Side-chain replacements in a nanobody against Haemophilus TusA

The binder covers a surface made of one helical face, the loop leading into it and the edge of a neighbouring strand. The target is a sulfurtransferase of the TusA family from Haemophilus, and the binder is a 118-residue nanobody (VHH). All structures and changes in binding come from prediction, not measurement.

Target sequence: MQTYSLDLTGYRCPMPLLIAKQTFINCSKPSQFCLLLNIESYIDIKQLCKNLAIDILDESQNNQQIRMLLKVNR

Starting binder: QVQLVETGGGLVQPGGSLKLSCAASGSISSFMFVGWYRQAPGKQRELVATMFSNGNTYSEDSVKGRFTISRDNAKNTVYLQMNSLKPEDTAVYYCNAADRDDLSPKYWGQGTQVTVSS

Folding the sequences together gives this model.
């Protein structure tokens, strides 16, 4: 199973959500994603995960950034 | 290294139209997205519209229904058709893209000026 890194900290709302959504809907194989996001994007990404039934395996916060480990397309 | 070049800016009357072009030096099908930002004097750069590699598009509410993003893969070019232009649309318009496989590198064009004035 492949793990991909997705650094979204260089984007302001709504681009982090849009990029994540397009990445996940195009994912056809079981994959893990390590997302790095600014804290203001966290709520949007959590809701996206809920809407797409994506498993959040781990999450941690360093200062104003959040790292999430996601399991996409079991 | 991918280069993006914007063209099509200019001066236009309110209610007029312009079509911006973003020509890429490589295949645009390799990008996760290609999109348009704008920056008016004294303001932060803001997203206008973007197109993802699968053809899905997004436009900000302020331009929805007036601006249409499209692409021509054979010419490696993304377009922004701007209709019903308003003075508030006056800004430098920038093309922006990121690779599908590595989103950390982001590519920006030099910008093209759009001025909407009587």
């Amino acid at each position: 199973m492949q793990t991909y890194s997705l650094d979204l900290t260089g984007y302001r709302c709504p681009m982090p959500l849009l990029i994540a959504k397009q990445t996940f809907i195009n994912c056809s194989k079981p994959s893990q994603f390590c997302l790095l996001l600014n804290i203001e994007s966290y709520i949007d990404i959590k809701q996206l995960c809920k809407n797409l039934a994506i498993d959040i395996l781990d999450e941690s916060q360093n200062n104003q950034q959040i790292r999430m480990l996601l399991k996409v397309n079991r | 290294q991918v280069q993006l070049v914007e063209t099509g800016g200019g001066l236009v009357q309110p209610g007029g139209s312009l079509k911006l072009s973003c020509a890429a030096s490589g295949s645009i099908s390799s990008f996760m997205f290609v999109g348009w930002y704008r920056q008016a004097p004294g303001k932060q750069r803001e997203l206008v519209a973007t197109m993802f590699s699968n053809g899905n598009t997004y436009s900000e509410d302020s331009v929805k229904g007036r601006f249409t993003i499209s692409r021509d893969n054979a010419k490696n070019t993304v377009y922004l058709q701007m209709n019903s232009l308003k003075p508030e649309d006056t800004a430098v318009y920038y093309c922006n893209a990121a690779d599908r496989d590595d989103l950390s590198p982001k590519y920006w064009g030099q910008g093209t000026q759009v001025t909407v004035s009587s």

Numbering runs sequentially along each chain, without an antibody scheme. In the starting model, binder CDR1 and CDR2 cover the target helix at M15, L18, I19, Q22, T23 and N26. Binder framework residues Q44, R45 and L47 meet target R12, P14 and M15, while CDR3 reaches target L6, G10 and Y11. Every replacement is in the binder, and each candidate is compared with the parent sequence, the best design up to that point.

Candidate 1. M32N and T50Y alter a CDR1 methionine resting against target T23 and a CDR2 threonine grazing target M15. With these replacements, the complex is predicted to form much less readily. No reliable binding mode emerges. Asparagine offers less nonpolar surface than methionine and tyrosine may crowd M15, but either could be responsible.

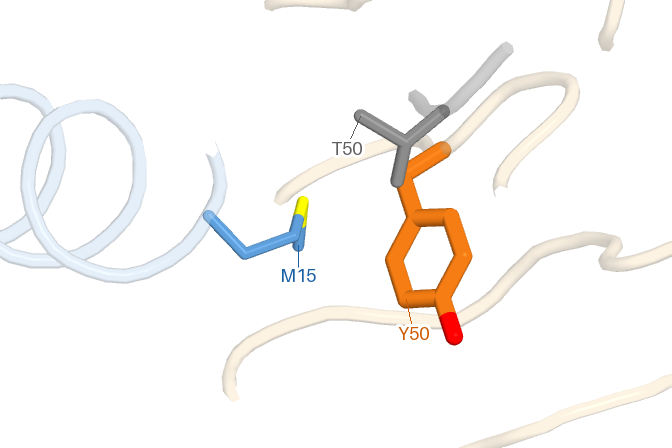
T50Y beside target M15, with the old side chain in gray, the new one in orange and target residues in blue. The close-ups each come from a single predicted structure, whose polar contacts are dashed; the description keeps to bonds found in a majority of the models.

Candidate 2. D101E and D102S change two CDR3 aspartates, neither in lasting contact with the target. The pair is a predicted loss for binding. The binder's placement becomes uncertain, and the contacts offer no explanation, although aspartates often stabilize turns through hydrogen bonds within a loop.

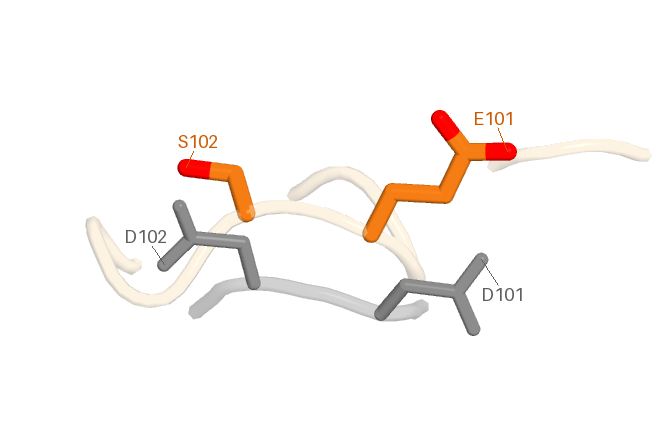
D101E and D102S laid onto the earlier design's pose, with no target residue near enough to draw.

Candidate 3. L103Q and S104D both fall in CDR3. L103 lies against target L6 and hydrogen-bonds through its backbone to target Y11, while S104 has no regular partner. Relative to the parent sequence, predicted binding deteriorates sharply. The model finds no dependable arrangement. Glutamine may suit L6 poorly, and aspartate may be repelled by nearby target D7.

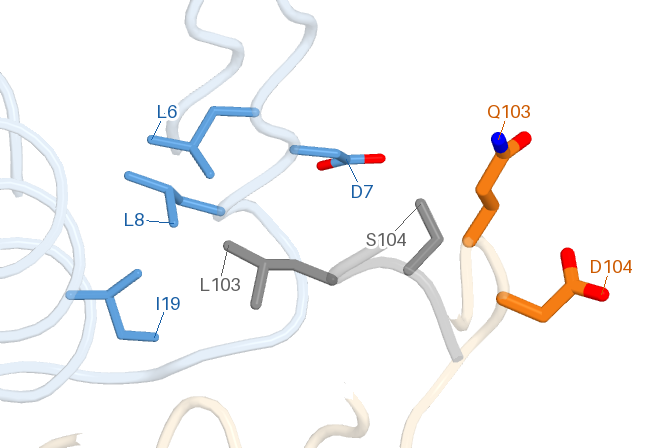
L103Q and S104D laid onto the earlier design's pose, near target L6, D7, L8 and I19.

Candidate 4. M32T shortens the side chain that meets target T23, and Y58F removes the hydroxyl from a CDR2 ring covering target P14 and L18. If the binder takes both, the complex is expected to form far less readily. Its geometry is left unresolved. Threonine may fall short of the helix, or the hydroxyl may matter in a way the contacts do not reveal.

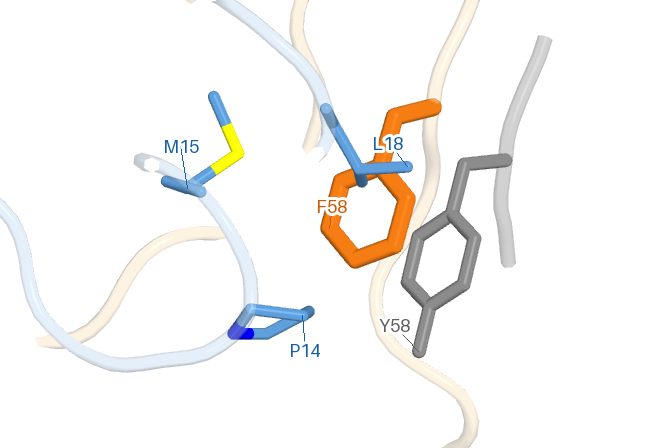
Y58F with target P14, M15 and L18.

Candidate 5. M32I changes the same neighbour of target T23. K106L replaces a CDR3 lysine that lies along target Y11 and hydrogen-bonds to the backbone of target G10. The combination is a large computed loss for binding. No trustworthy complex results. Leucine cannot supply the lysine's side-chain hydrogen bond, and branched isoleucine may fit less easily than flexible methionine; their effects are not separated.

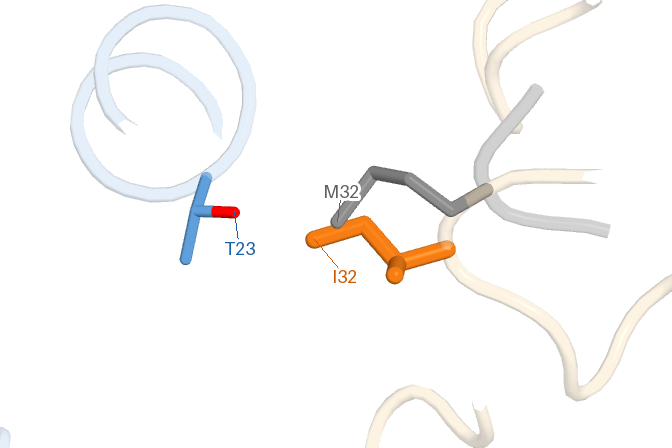
M32I next to target T23.

Candidate 6. N56F replaces a CDR2 asparagine that both touches and hydrogen-bonds to target Q22. Against the parent sequence, predicted binding improves. F56 lies against Q22 without the hydrogen bond, suggesting that a broad ring covering the glutamine is worth more than that exposed polar link. Elsewhere, binder M32 gains contact with target I19 and binder P105 with target Y11, while binder K106 loses its hold on target G10 and Y11. N56F is carried forward.

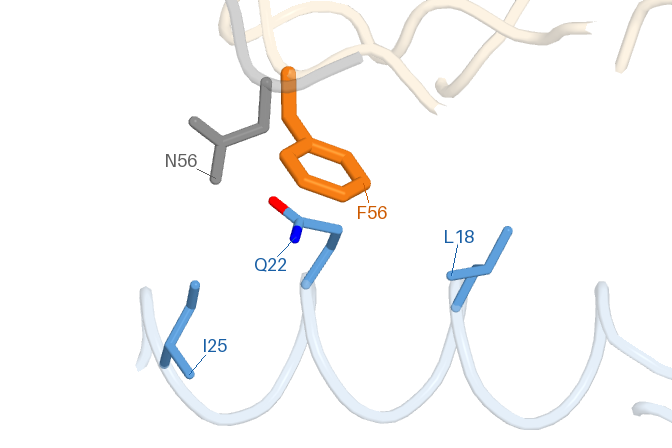
N56F among target L18, Q22 and I25.

Candidate 7. A98W and P105Q change a CDR3 alanine that just reaches target Y11 and a proline set against target G10 and Y11. With this pair, the complex is predicted to form much less readily. The binder has no well-defined position. Tryptophan may be too large for the space by Y11, or polar glutamine may be a poor substitute for the proline ring.

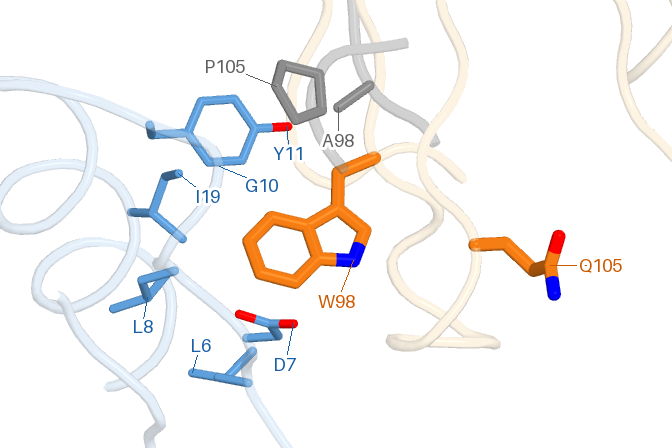
A98W and P105Q near target L6, D7, L8, G10, Y11 and I19.

Candidate 8. S53N alters a CDR2 serine with no persistent target contact. L103P replaces a leucine whose only steady link in this parent sequence is its backbone hydrogen bond to target Y11. The pair is a predicted gain for binding. P103 keeps that bond and nestles against target L6, L8 and I19, while N53 remains unengaged. A compact, rigid ring plausibly suits this hydrophobic patch, though proline is not tested alone. Both replacements enter the parent sequence.

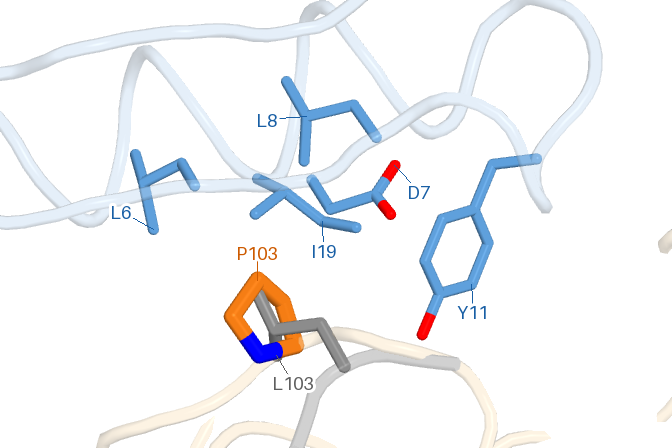
L103P with target L6, D7, L8, Y11 and I19.

Candidate 9. D99R and R100P change adjacent CDR3 residues that make no sustained contact with the target. Compared with the parent sequence, modelled binding deteriorates greatly. Neither new residue engages the target, but binder P103 loses contact with target I19. A change in loop shape is a possible cause.

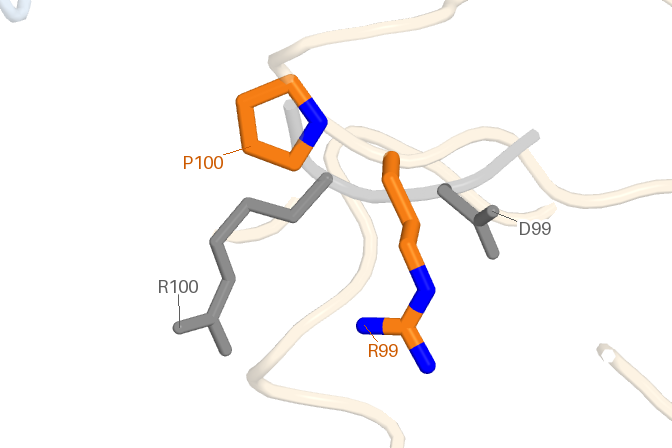
D99R and R100P, with no target residue close enough to show.

Candidate 10. S104M lengthens a CDR3 serine that brushes target D7 and Y11. If the binder undergoes this replacement, the complex is expected to form far less readily. M104 does reach target L6 and D7, so added contact need not help. Since the candidate containing S104D also fares badly, this position may need a small, uncharged residue.

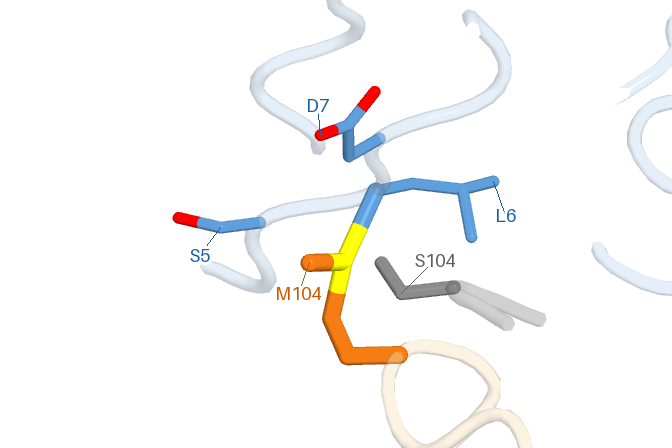
S104M by target S5, L6 and D7, with the old binder laid onto the new pose.

Candidate 11. F52L replaces the CDR2 ring that spans target L18, I19 and Q22. It is a large predicted loss for binding. No convincing docked structure remains. Leucine is still hydrophobic, so the likely deficit is the size and flat shape needed to bridge this part of the helix.

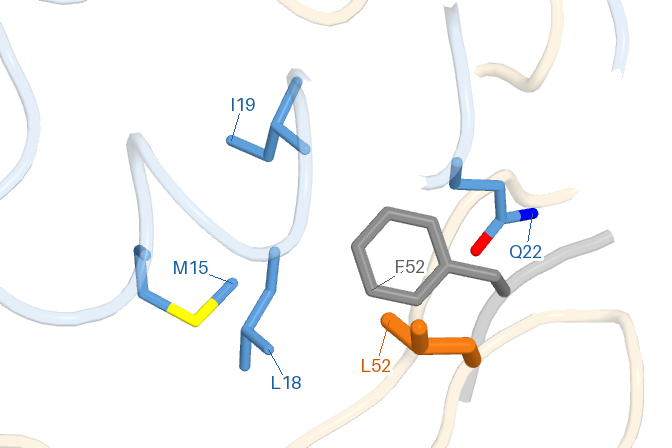
F52L facing target M15, L18, I19 and Q22.

Candidate 12. D99R and D101E reverse one CDR3 charge and extend another, at positions without stable target partners. Relative to the parent sequence, computed binding deteriorates steeply. The orientation of the binder is uncertain, and the contacts do not say why. D101E also occurs in candidate 2, which casts suspicion on it without isolating it.

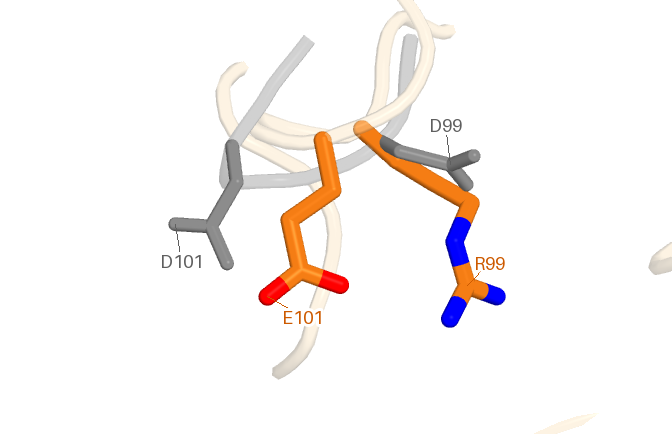
D99R and D101E laid onto the earlier design's pose, with no target residue within drawing range.

Candidate 13. M32F replaces a methionine that now only skims target I19 and T23, and P105L replaces a proline resting on target Y11. With both, the complex is predicted to form more readily. F32 settles against target I19 and Q22, whereas L105 has no consistent contact. The ring may cover the helix better than the smaller asparagine, threonine or isoleucine, but every replacement at position 32 comes with a second change, so the credit is uncertain. Both are carried forward.

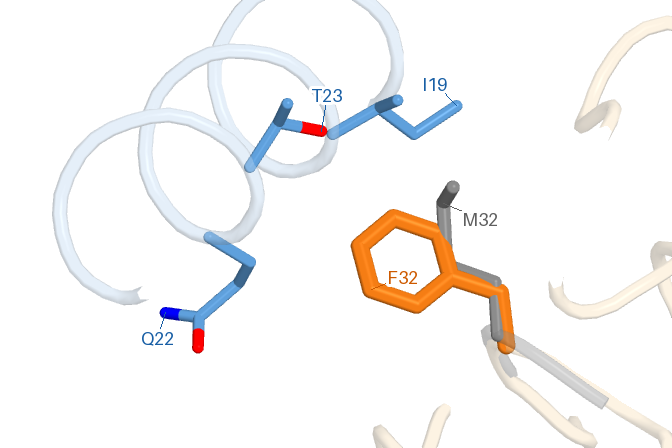
M32F against target I19, Q22 and T23.

Candidate 14. R100P alone replaces a CDR3 arginine with no regular target partner. It is a major predicted loss for binding. P100 likewise makes no steady contact, and binder F56 even gains one with target L18, so the contacts do not account for the result. Proline may impose an unsuitable backbone shape here, which would also fit candidate 9.

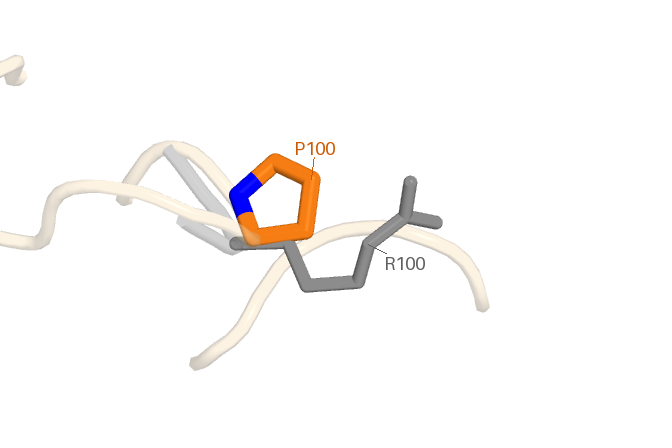
R100P, with no target residue near enough to appear.

Candidate 15. N54H and F56L change the CDR2 residues that respectively hydrogen-bond to and lie against target Q22. Compared with the parent sequence, predicted binding deteriorates severely. H54 keeps the hydrogen bond and L56 still touches Q22, so no lost partner explains this. Leucine may cover the glutamine less well than a ring, or histidine may fit awkwardly.

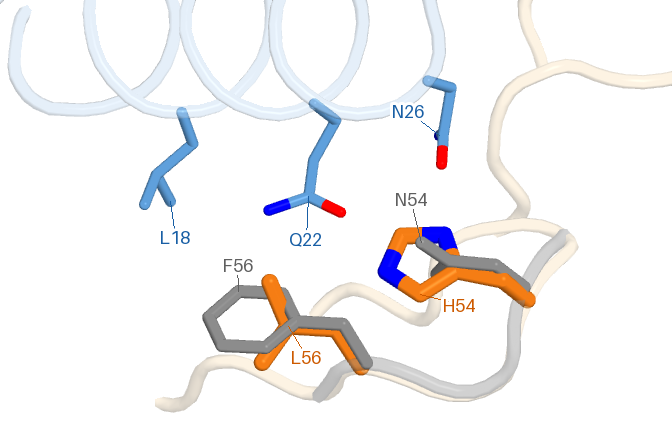
N54H and F56L beside target L18, Q22 and N26.

Candidate 16. D99R alone replaces a CDR3 aspartate that has no lasting target contact. With this replacement, the complex is expected to form about as readily. R99 is also unengaged. Binder F32, F56 and S104 gain contacts with target T23, L18 and D7 respectively, while binder P103 loses target I19. This points to R100P and D101E as the likelier problems in candidates 9 and 12, although those have an earlier parent. D99R is not retained.

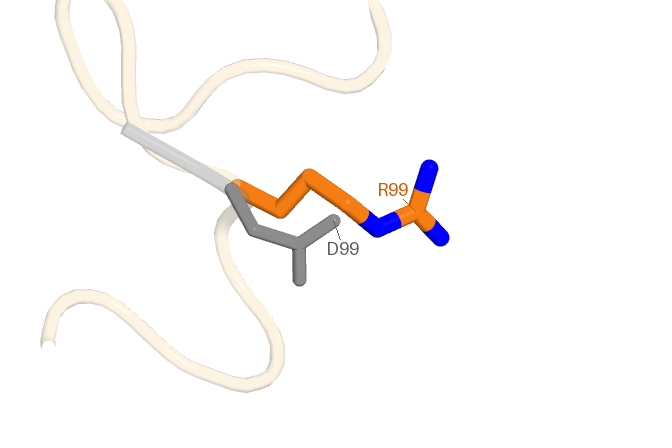
D99R, with no target residue close enough to draw.

Candidate 17. F31L and V34M alter CDR1 residues that do not steadily touch the target. The pair is predicted to be roughly binding-neutral. L31 and M34 make no sustained contact either, which probably explains the tolerance. The parent sequence stays unchanged.

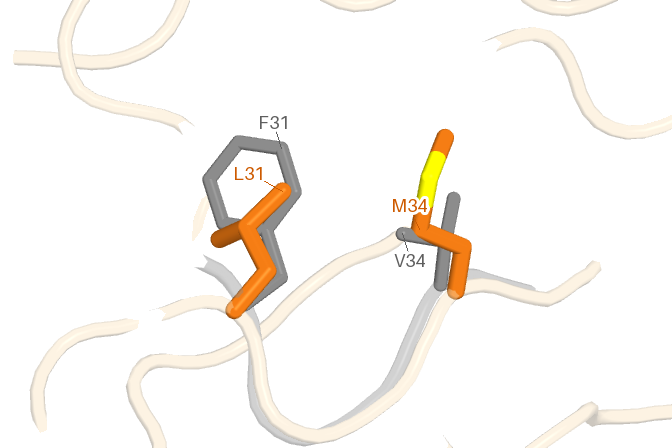
F31L and V34M, with no target residue in drawing range.

The best design overall is candidate 13, which carries M32F, S53N, N56F, L103P and P105L. Its predicted binding is far better than that of the starting binder, though the modelled interface is only moderately certain.

Final binder: QVQLVETGGGLVQPGGSLKLSCAASGSISSFFFVGWYRQAPGKQRELVATMFNNGFTYSEDSVKGRFTISRDNAKNTVYLQMNSLKPEDTAVYYCNAADRDDPSLKYWGQGTQVTVSS

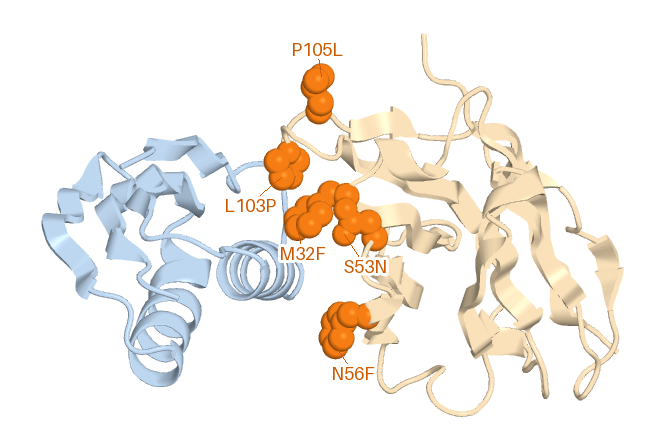
The whole final complex, with the target in pale blue, the binder in pale orange and side chains that differ from the start as orange spheres.

For this target, the predictions favor aromatic cover over the helix. Binder F52 spans target L18, I19 and Q22, and binder F56 lies against Q22; these rings have the clearest support from single replacements. Binder F32 adds cover at target I19 and Q22, F33 meets target Y11, M15 and I19, and Y58 covers target P14 and L18. A polar side chain, binder N54, retains a hydrogen bond to target Q22.

At the strand and loop, the models favor a compact proline at binder position 103, touching target L6 and I19 and bonding through its backbone to Y11, followed by a small serine at 104. Binder K106 again engages target G10 and Y11 in the final model. Binder Q44 and the backbone of R45 hydrogen-bond to target R12 and L47 meets target P14 and M15, though none of these three is varied; binder T50 also rests on target M15.

The predictions argue against leucine at binder position 52, methionine at 104 and proline at 100. Less directly, they discourage added bulk at 50 and 98, smaller side chains at 32 and changes to the aspartates at 101 and 102. CDR3 residues that do not touch the target can still matter, probably by shaping the loop that does.